# Minibinder variants against a winged helix DNA-binding protein

The target is a winged helix DNA-binding domain-containing protein from Bacillaceae.

Target sequence: MTDKPLNKLNDLIHGKARLGIMSLLMTYGEGDFSFLKDQLGLSDGNLGAHIRKLEEAGYLDVTKLFQNRKPRTLCRLTNEGKDAYADYLATLEEMLYGKERDNHGDKN

Starting binder sequence: SLKELLKKLKEEKDDYKEFFDEVIKRAEKKKGGKQAEKFEKSIKKLGKILLSALKVAMDAVKEELKKQ

In silico complex, binder last:
Amino acid sequence: MTDKPLNKLNDLIHGKARLGIMSLLMTYGEGDFSFLKDQLGLSDGNLGAHIRKLEEAGYLDVTKLFQNRKPRTLCRLTNEGKDAYADYLATLEEMLYGKERDNHGDKN
Amino acid sequence: SLKELLKKLKEEKDDYKEFFDEVIKRAEKKKGGKQAEKFEKSIKKLGKILLSALKVAMDAVKEELKKQ
Repeated sequence: MTDKPLNKLNDLIHGKARLGIMSLLMTYGEGDFSFLKDQLGLSDGNLGAHIRKLEEAGYLDVTKLFQNRKPRTLCRLTNEGKDAYADYLATLEEMLYGKERDNHGDKN
Repeated sequence: SLKELLKKLKEEKDDYKEFFDEVIKRAEKKKGGKQAEKFEKSIKKLGKILLSALKVAMDAVKEELKKQ
């Protein structure tokens, strides 16, 4: 018996702020730091830390540029990030509905 | 312990609900057009599924506690 029934969930995605970031980017395609912060109600430090974690995992493309003489951080999901988010949602649905479709391959 | 796991799962579920409720509230107030409405629907669906999955996990832990 496992002591963590949610052990199958991707820990990099399973978090309120990171789920919010990924859901926003899935819907809007891209977003800058100010947009993400405003939509999610996060502090600068908290949002920055989450963006860095997603970027380091390969889930987020981060472009730093200047626009109107101000720094701008633009975020977009990578294809790997989009796939990982979809897998996360599929895992949640399997937990909820108890589907019998287990893995057939050597994915683990 | 299973009692500690159950407490942590409940705290996590409450924390997610509070966060998603606030995000949804912000989206509703902004009147941001079609994409804002699409995001609102998407985050509501995500929240519903996630909170339901956490409840299933909590129920499983409760059943294991009955065996002790």

All structures and binding effects described here are computed predictions, and none has been measured.

Round 1. If the binder takes on Tyr16Glu and Phe20Val in its first helix and Lys30Arg in its loop, its engagement with the target will likely be severely impaired. In the starting design, Tyr16 lies along target His14, Gly15 and Lys16, hydrogen-bonding to the first two, while Phe20 meets target Leu19 and Lys30 meets target Gln39. The variant cannot be placed reliably. Removing two aromatic rings is a plausible cause, and the starting design remains the running best.

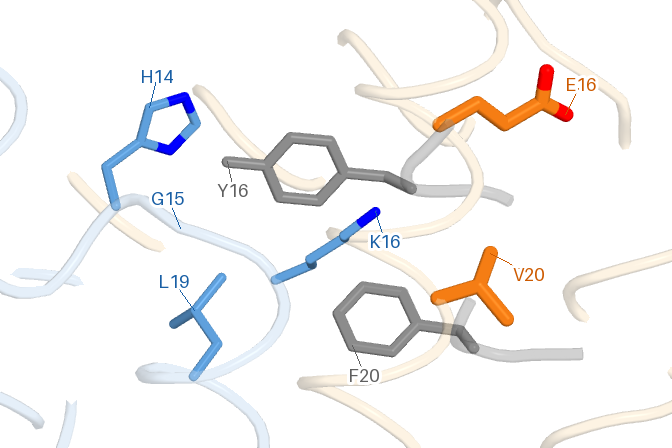
Tyr16Glu and Phe20Val, overlaid on the earlier pose near target His14, Gly15, Lys16 and Leu19, with old side chains gray, new ones orange and target residues blue. Here and below, any dashes link polar atoms that lie close in one sampled model; the discussion ignores those that don't recur across predictions.

Round 2. Leu54Ile, in the second helix, reads as a predicted gain for binding. Ile54 only grazes target Leu6, which Leu54 contacted fully, but binder Leu9 now reaches that residue. The branched side chain may let the two helices share this hydrophobic spot more favorably. The variant becomes the running best.

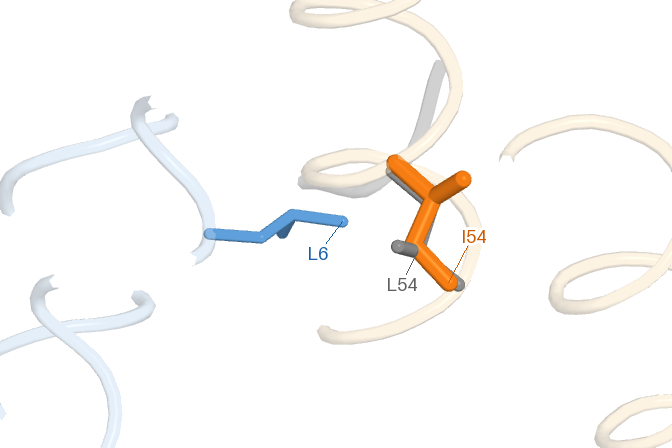
Leu54Ile beside target Leu6.

Round 3. If Ser42Lys and Ile43His are made in the second helix, binding is likely to be poorer. His43 turns a marginal contact with target Ser23 into a hydrogen bond, and Lys42 merely brushes target Thr27. Meanwhile, binder Phe19 loses target Ala17, and the backbone of binder Ala36 loses its hydrogen bond to target Tyr28. The new bond apparently does not repay the disturbance, and the pair is dropped.

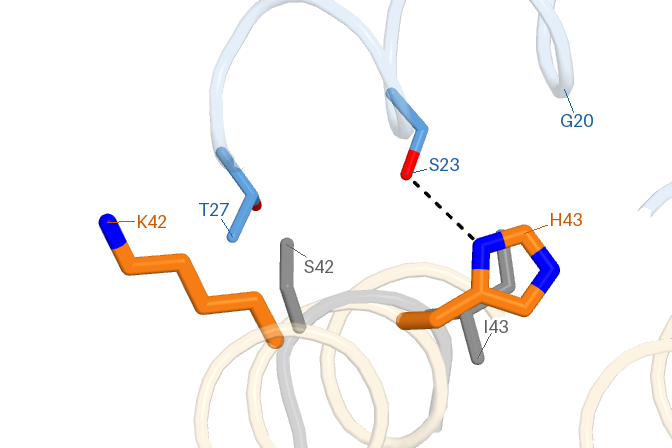
Ser42Lys and Ile43His near target Gly20, Ser23 and Thr27.

Round 4. Per the model, Tyr16Gln probably lowers affinity for the target. Of the tyrosine's partners, glutamine keeps only target Gly15, and both hydrogen bonds disappear. Binder Asp15 also loses its salt bridge to target Lys16, and binder Phe19 leaves target Leu40, although binder Arg26 gains a bond to the backbone of target Asp38. This single replacement suggests that a broad ring at position 16 helps seat the first helix. Tyr16 stays.

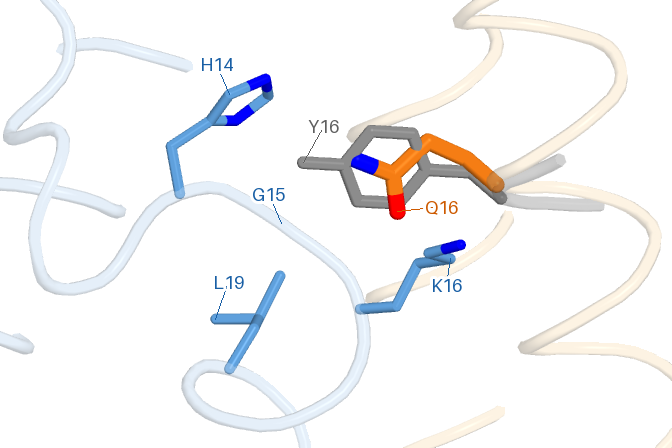
Tyr16Gln near target His14, Gly15, Lys16 and Leu19.

Round 5. The combination of Val23Phe and Arg26Tyr in the first helix with Val56Ile in the second is likely a major setback. In the running best, Val23 sits against target Leu40, Arg26 skims target residues Asp38 to Gly41, and Val56 meets target Lys99. No dependable arrangement emerges for the variant. Two new rings may crowd the area around target Leu40, but the replacements cannot be separated, and none is kept.

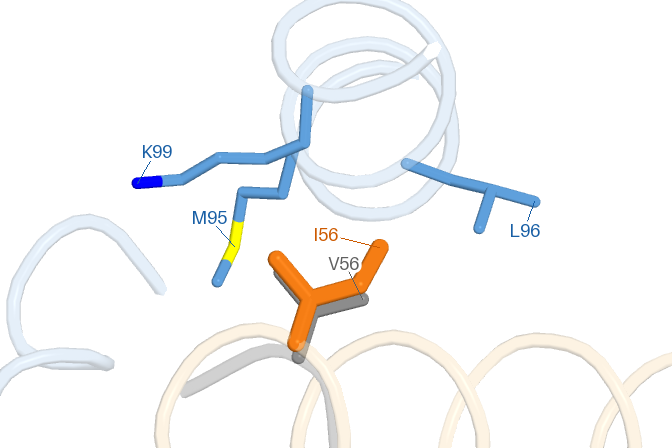
Val56Ile near target Met95, Leu96 and Lys99.

Round 6. Model output for Arg26His, Lys30Glu and Ala53Ile: impaired binding to the target. His26 hydrogen-bonds to target Asp38, and Ile53 reaches target Leu92, Met95 and Leu96 more fully than alanine did. However, Glu30 puts a negative charge beside target Asp38, where Lys30 formed a salt bridge. Binder Leu9, Phe19 and Phe20 each lose a hydrophobic contact too. Repulsion may contribute to the result, and the running best is unchanged.

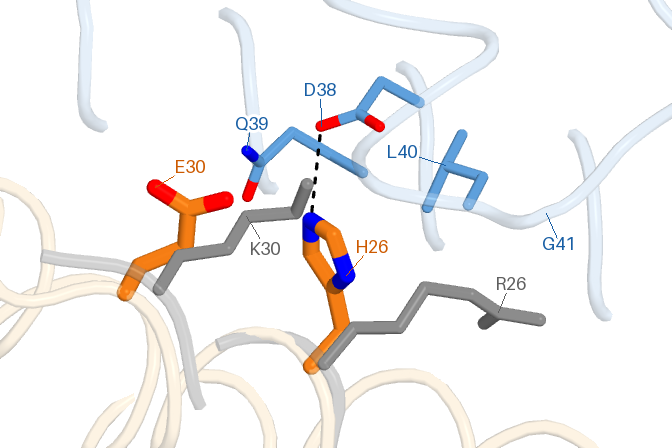
Arg26His and Lys30Glu beside target Asp38, Gln39, Leu40 and Gly41.

Round 7. If the binder takes on Glu12Ser and Ser52Phe, its engagement with the target will likely be much weaker. Serine at position 12, in the first helix, is apparently too short to keep the glutamate's hydrogen bond to target His14. Phe52 contacts target Leu96, as the smaller serine already did, and binder Phe19 loses target Leu42. Either the missing bond or the added bulk could be responsible. Neither replacement is retained.

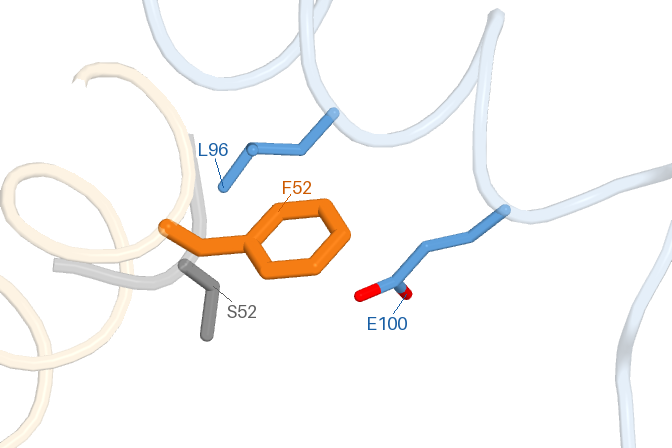
Ser52Phe near target Leu96 and Glu100.

Round 8. Together, Phe20Trp, Leu50Met and Ala60Ile amount to a large predicted loss for binding. Trp20 adds target Gly20 to its contact with target Leu19, Met50 extends from target Leu92 to His14 and Tyr88, and Ile60 just reaches target Lys99. Yet binder Tyr16 loses both hydrogen bonds and its contact with target Gly15. The larger or longer side chains may dislodge this ring, and the set is discarded.

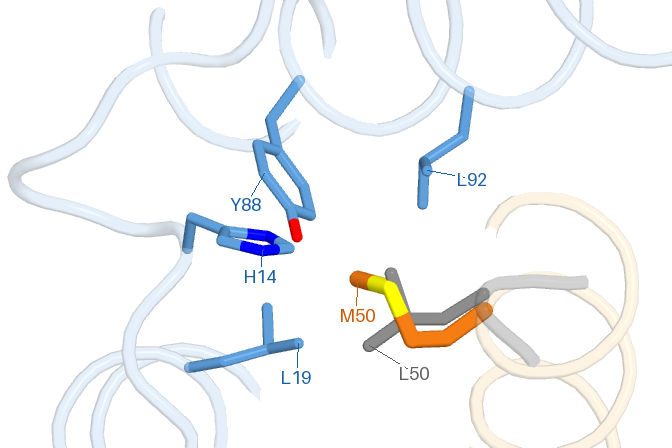
Leu50Met among target His14, Leu19, Tyr88 and Leu92.

Round 9. If Gln35Asn and Ser52Gly are made in the second helix, binding is likely to be better. Asn35 keeps the contact with target Tyr28. Gly52 largely withdraws from target Leu96, which binder Val56 now contacts, and binder Leu5 gains target Asp3. Removing a side chain may let the helix settle differently, but the contacts do not clearly explain the gain, since binder Phe19 and Phe20 both lose partners. The variant becomes the running best.

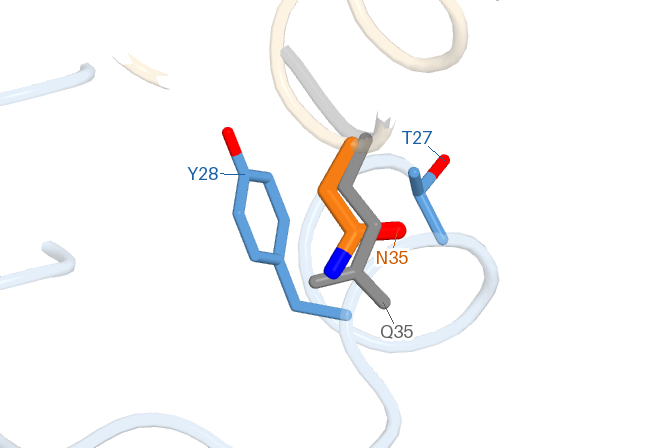
Gln35Asn beside target Thr27 and Tyr28.

Round 10. Per the model, the set Phe19Ser, Asn35Leu and Ile49Asp probably lowers affinity sharply. Beforehand, Phe19 rests against target Lys16, Asn35 against target Tyr28, and Ile49 against target Leu92 and Leu96. The variant has no trustworthy placement. Serine removes a large nonpolar surface, and aspartate brings negative charge to two leucines near target Glu93, so both are reasonable suspects. The running best stands.

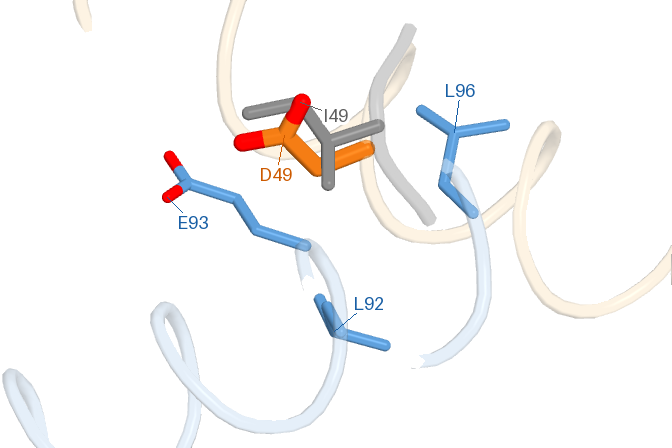
Ile49Asp, overlaid on the earlier pose, near target Leu92, Glu93 and Leu96.

Round 11. Combining Arg26Trp, Lys30Arg and Asn35Gln is likely a severe setback. Trp26 finds no stable partner, whereas Arg26 lay against target Gly41. Arg30 trades the lysine's contact with target Gln39 for a salt bridge to target Asp38, and Gln35 still meets target Tyr28. Binder Tyr16 gains target Leu19, while binder Leu5 loses target Asp3. These modest shifts do not account for so large a decline. The variant is set aside.

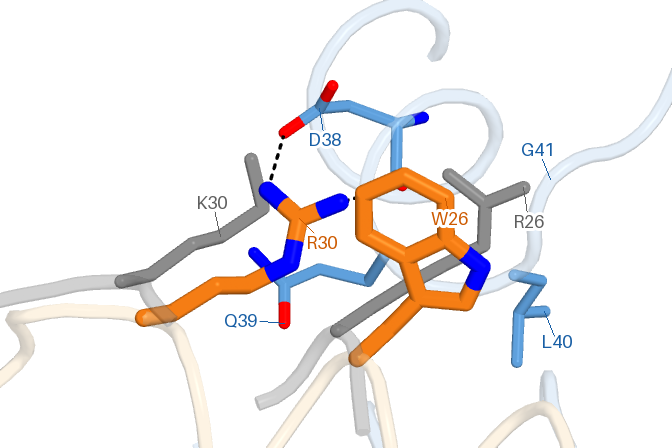
Arg26Trp and Lys30Arg near target Asp38, Gln39, Leu40 and Gly41.

Round 12. Model output for Ile49Arg and Glu64Ser: essentially unaltered binding to the target. Arg49 gives up target Leu92, keeps target Leu96 and forms a salt bridge with target Glu93, as suits a long nonpolar stem with a charged tip. Ser64, near the binder's end, loses the glutamate's contact with target Thr2, and binder Leu50 gains target His14. Gains and losses may cancel, and the running best is retained.

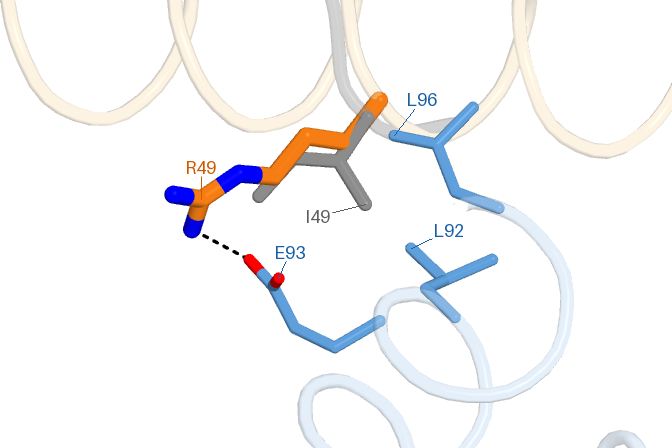
Ile49Arg beside target Leu92, Glu93 and Leu96.

Round 13. If the binder takes on Lys38Glu in its second helix, its engagement with the target will likely be preserved. Glu38 makes fuller contact with target Thr27 than the lysine did. Because threonine is neutral, the sign of the charge here may matter little. With no clear advantage, the replacement is not carried forward.

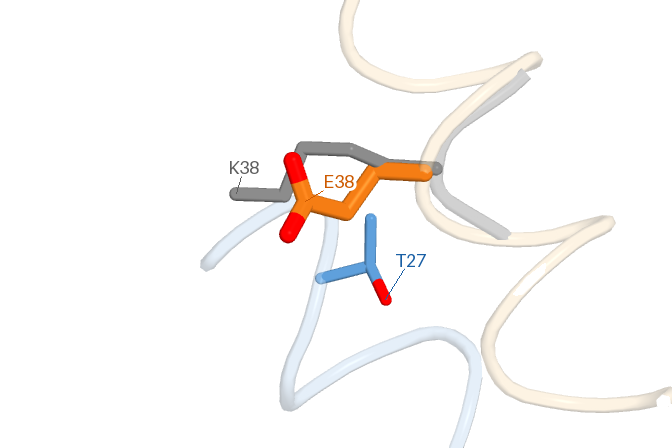
Lys38Glu beside target Thr27.

Round 14. Taken together, Leu5Ile, Tyr16Phe and Asn35Leu register as a predicted gain for binding. Ile5 retains target Asp3 and Pro5. Phe16 forfeits the tyrosine's hydrogen bonds but still covers target His14, Gly15 and Lys16 and adds target Leu19, suggesting that the ring matters more than the hydroxyl. Leu35 offers a nonpolar surface to target Tyr28, and binder Arg26 gains a hydrogen bond to the backbone of target Asp38. No one replacement can be credited, and all three enter the running best.

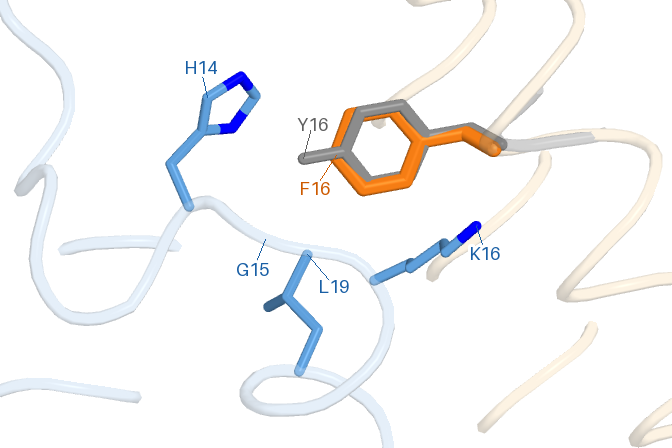
Tyr16Phe against target His14, Gly15, Lys16 and Leu19.

Round 15. If Ile5Phe and Phe39His are made, binding is likely to be poorer. Phe5 exchanges target Asp3 for Lys4, and binder Leu9 loses target Pro5. In the second helix, Phe39 spanned target Ser23, Leu24, Thr27 and Tyr28, whereas His39 no longer reaches the serine. The smaller, more polar ring may fit this patch less well, though the bulkier residue at position 5 could also contribute. Both are dropped.

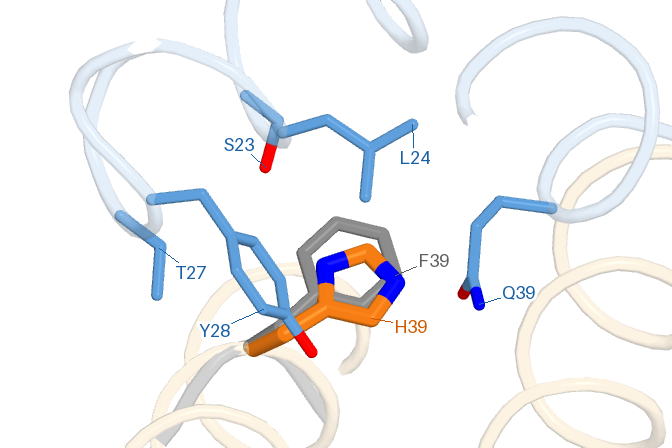
Phe39His near target Ser23, Leu24, Thr27, Tyr28 and Gln39.

Round 16. Per the model, the set Phe19Val, Leu35Met and Glu64Val probably lowers affinity substantially. Phe19 bridged target Lys16, Ala17 and Leu40, but Val19 reaches only the lysine. Around it, binder Asp15 loses its salt bridge, binder Phe16 leaves target Leu19, and binder Val23 leaves target Leu40. Met35 adds target Thr27, and Val64 has no lasting partner. The cluster of losses points toward position 19, and the running best is unchanged.

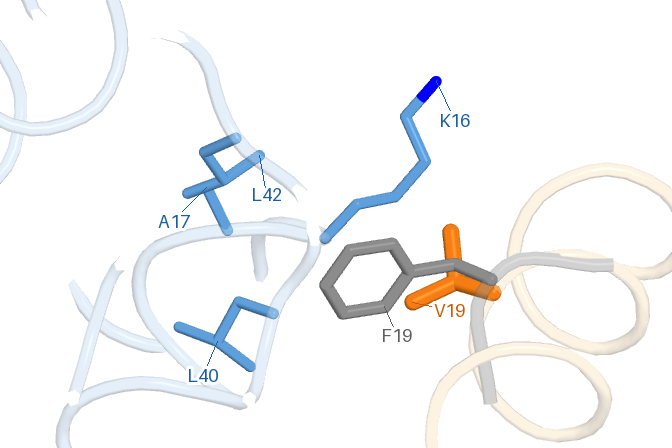
Phe19Val near target Lys16, Ala17, Leu40 and Leu42.

Round 17. The combination of Leu9Phe, Ile49Tyr and Ala53Glu is likely a major setback. In the running best, Leu9 meets target Pro5 and Leu6, Ile49 lies across target Leu92, Glu93 and Leu96, and Ala53 touches target Met95. The variant's position on the target is unresolved. Two bulky rings and a new charge may be too much for these largely nonpolar sites. None is adopted.

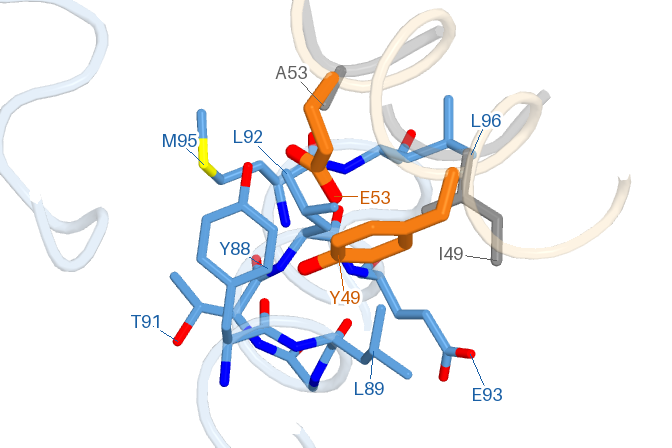
Ile49Tyr and Ala53Glu, overlaid on the earlier pose, along the target stretch from Tyr88 to Leu96.

Round 18. Model output for Phe19Val, Lys30Arg and Lys45Arg: greatly impaired binding to the target. Arg45, in the second helix, gains a salt bridge to target Glu93, while Arg30 loses the lysine's bridge to target Asp38. As in round 16, Val19 keeps only target Lys16, binder Phe16 leaves target Leu19, and binder Val23 leaves target Leu40. The recurrence with different accompanying replacements suggests that the Phe19 ring supports its neighbors. The variant is dropped.

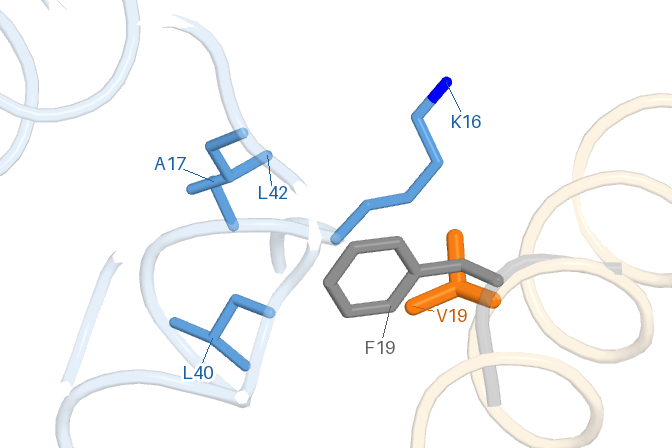
Phe19Val with target Lys16, Ala17, Leu40 and Leu42.

The best design overall is that of round 14, which differs from the start by Leu5Ile, Tyr16Phe, Gln35Leu, Ser52Gly and Leu54Ile. It is predicted to bind far better than the starting design, and its interface is modelled with confidence.

Final binder sequence: SLKEILKKLKEEKDDFKEFFDEVIKRAEKKKGGKLAEKFEKSIKKLGKILLGAIKVAMDAVKEELKKQ

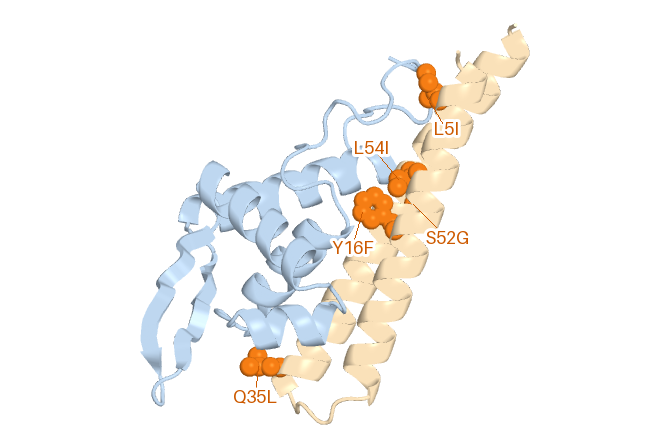
The final complex, with the target pale blue, the binder pale orange and the side chains that differ from the start as orange spheres.

The predictions favor a mostly nonpolar interface built around three binder rings. Phe16 covers target His14 to Lys16 and Leu19, Phe19 spans target Lys16, Ala17 and Leu40, and Phe39 lies over target Ser23, Leu24, Thr27 and Tyr28. Only position 16 is tested alone, so the evidence for the other two is less direct.

Around these rings, the favored design uses aliphatic side chains: Ile5 and Leu9 at target Pro5, Val23 at target Leu40, Leu35 at target Tyr28, and Leu46 at target Leu19. Binder Ile49, Leu50, Ala53 and Val56 cover target Leu92, Met95 and Leu96, with glycine at binder position 52 and isoleucine at 54. Polar contacts complete the interface, with Glu12 bonding to target His14, Asp15 pairing with target Lys16, and Arg26 and Lys30 engaging target Asp38. Binder position 38 tolerates either charge, and position 49 appears to accept arginine.

The predictions disfavor giving up the rings at binder positions 16 and 19. More tentatively, since these changes come only in combinations, they disfavor acidic residues at 30, 49 or 53 and larger aromatic residues at 5, 9, 20, 23, 26, 49 or 52. A new hydrogen bond or salt bridge tends not to compensate in these models when established contacts are lost.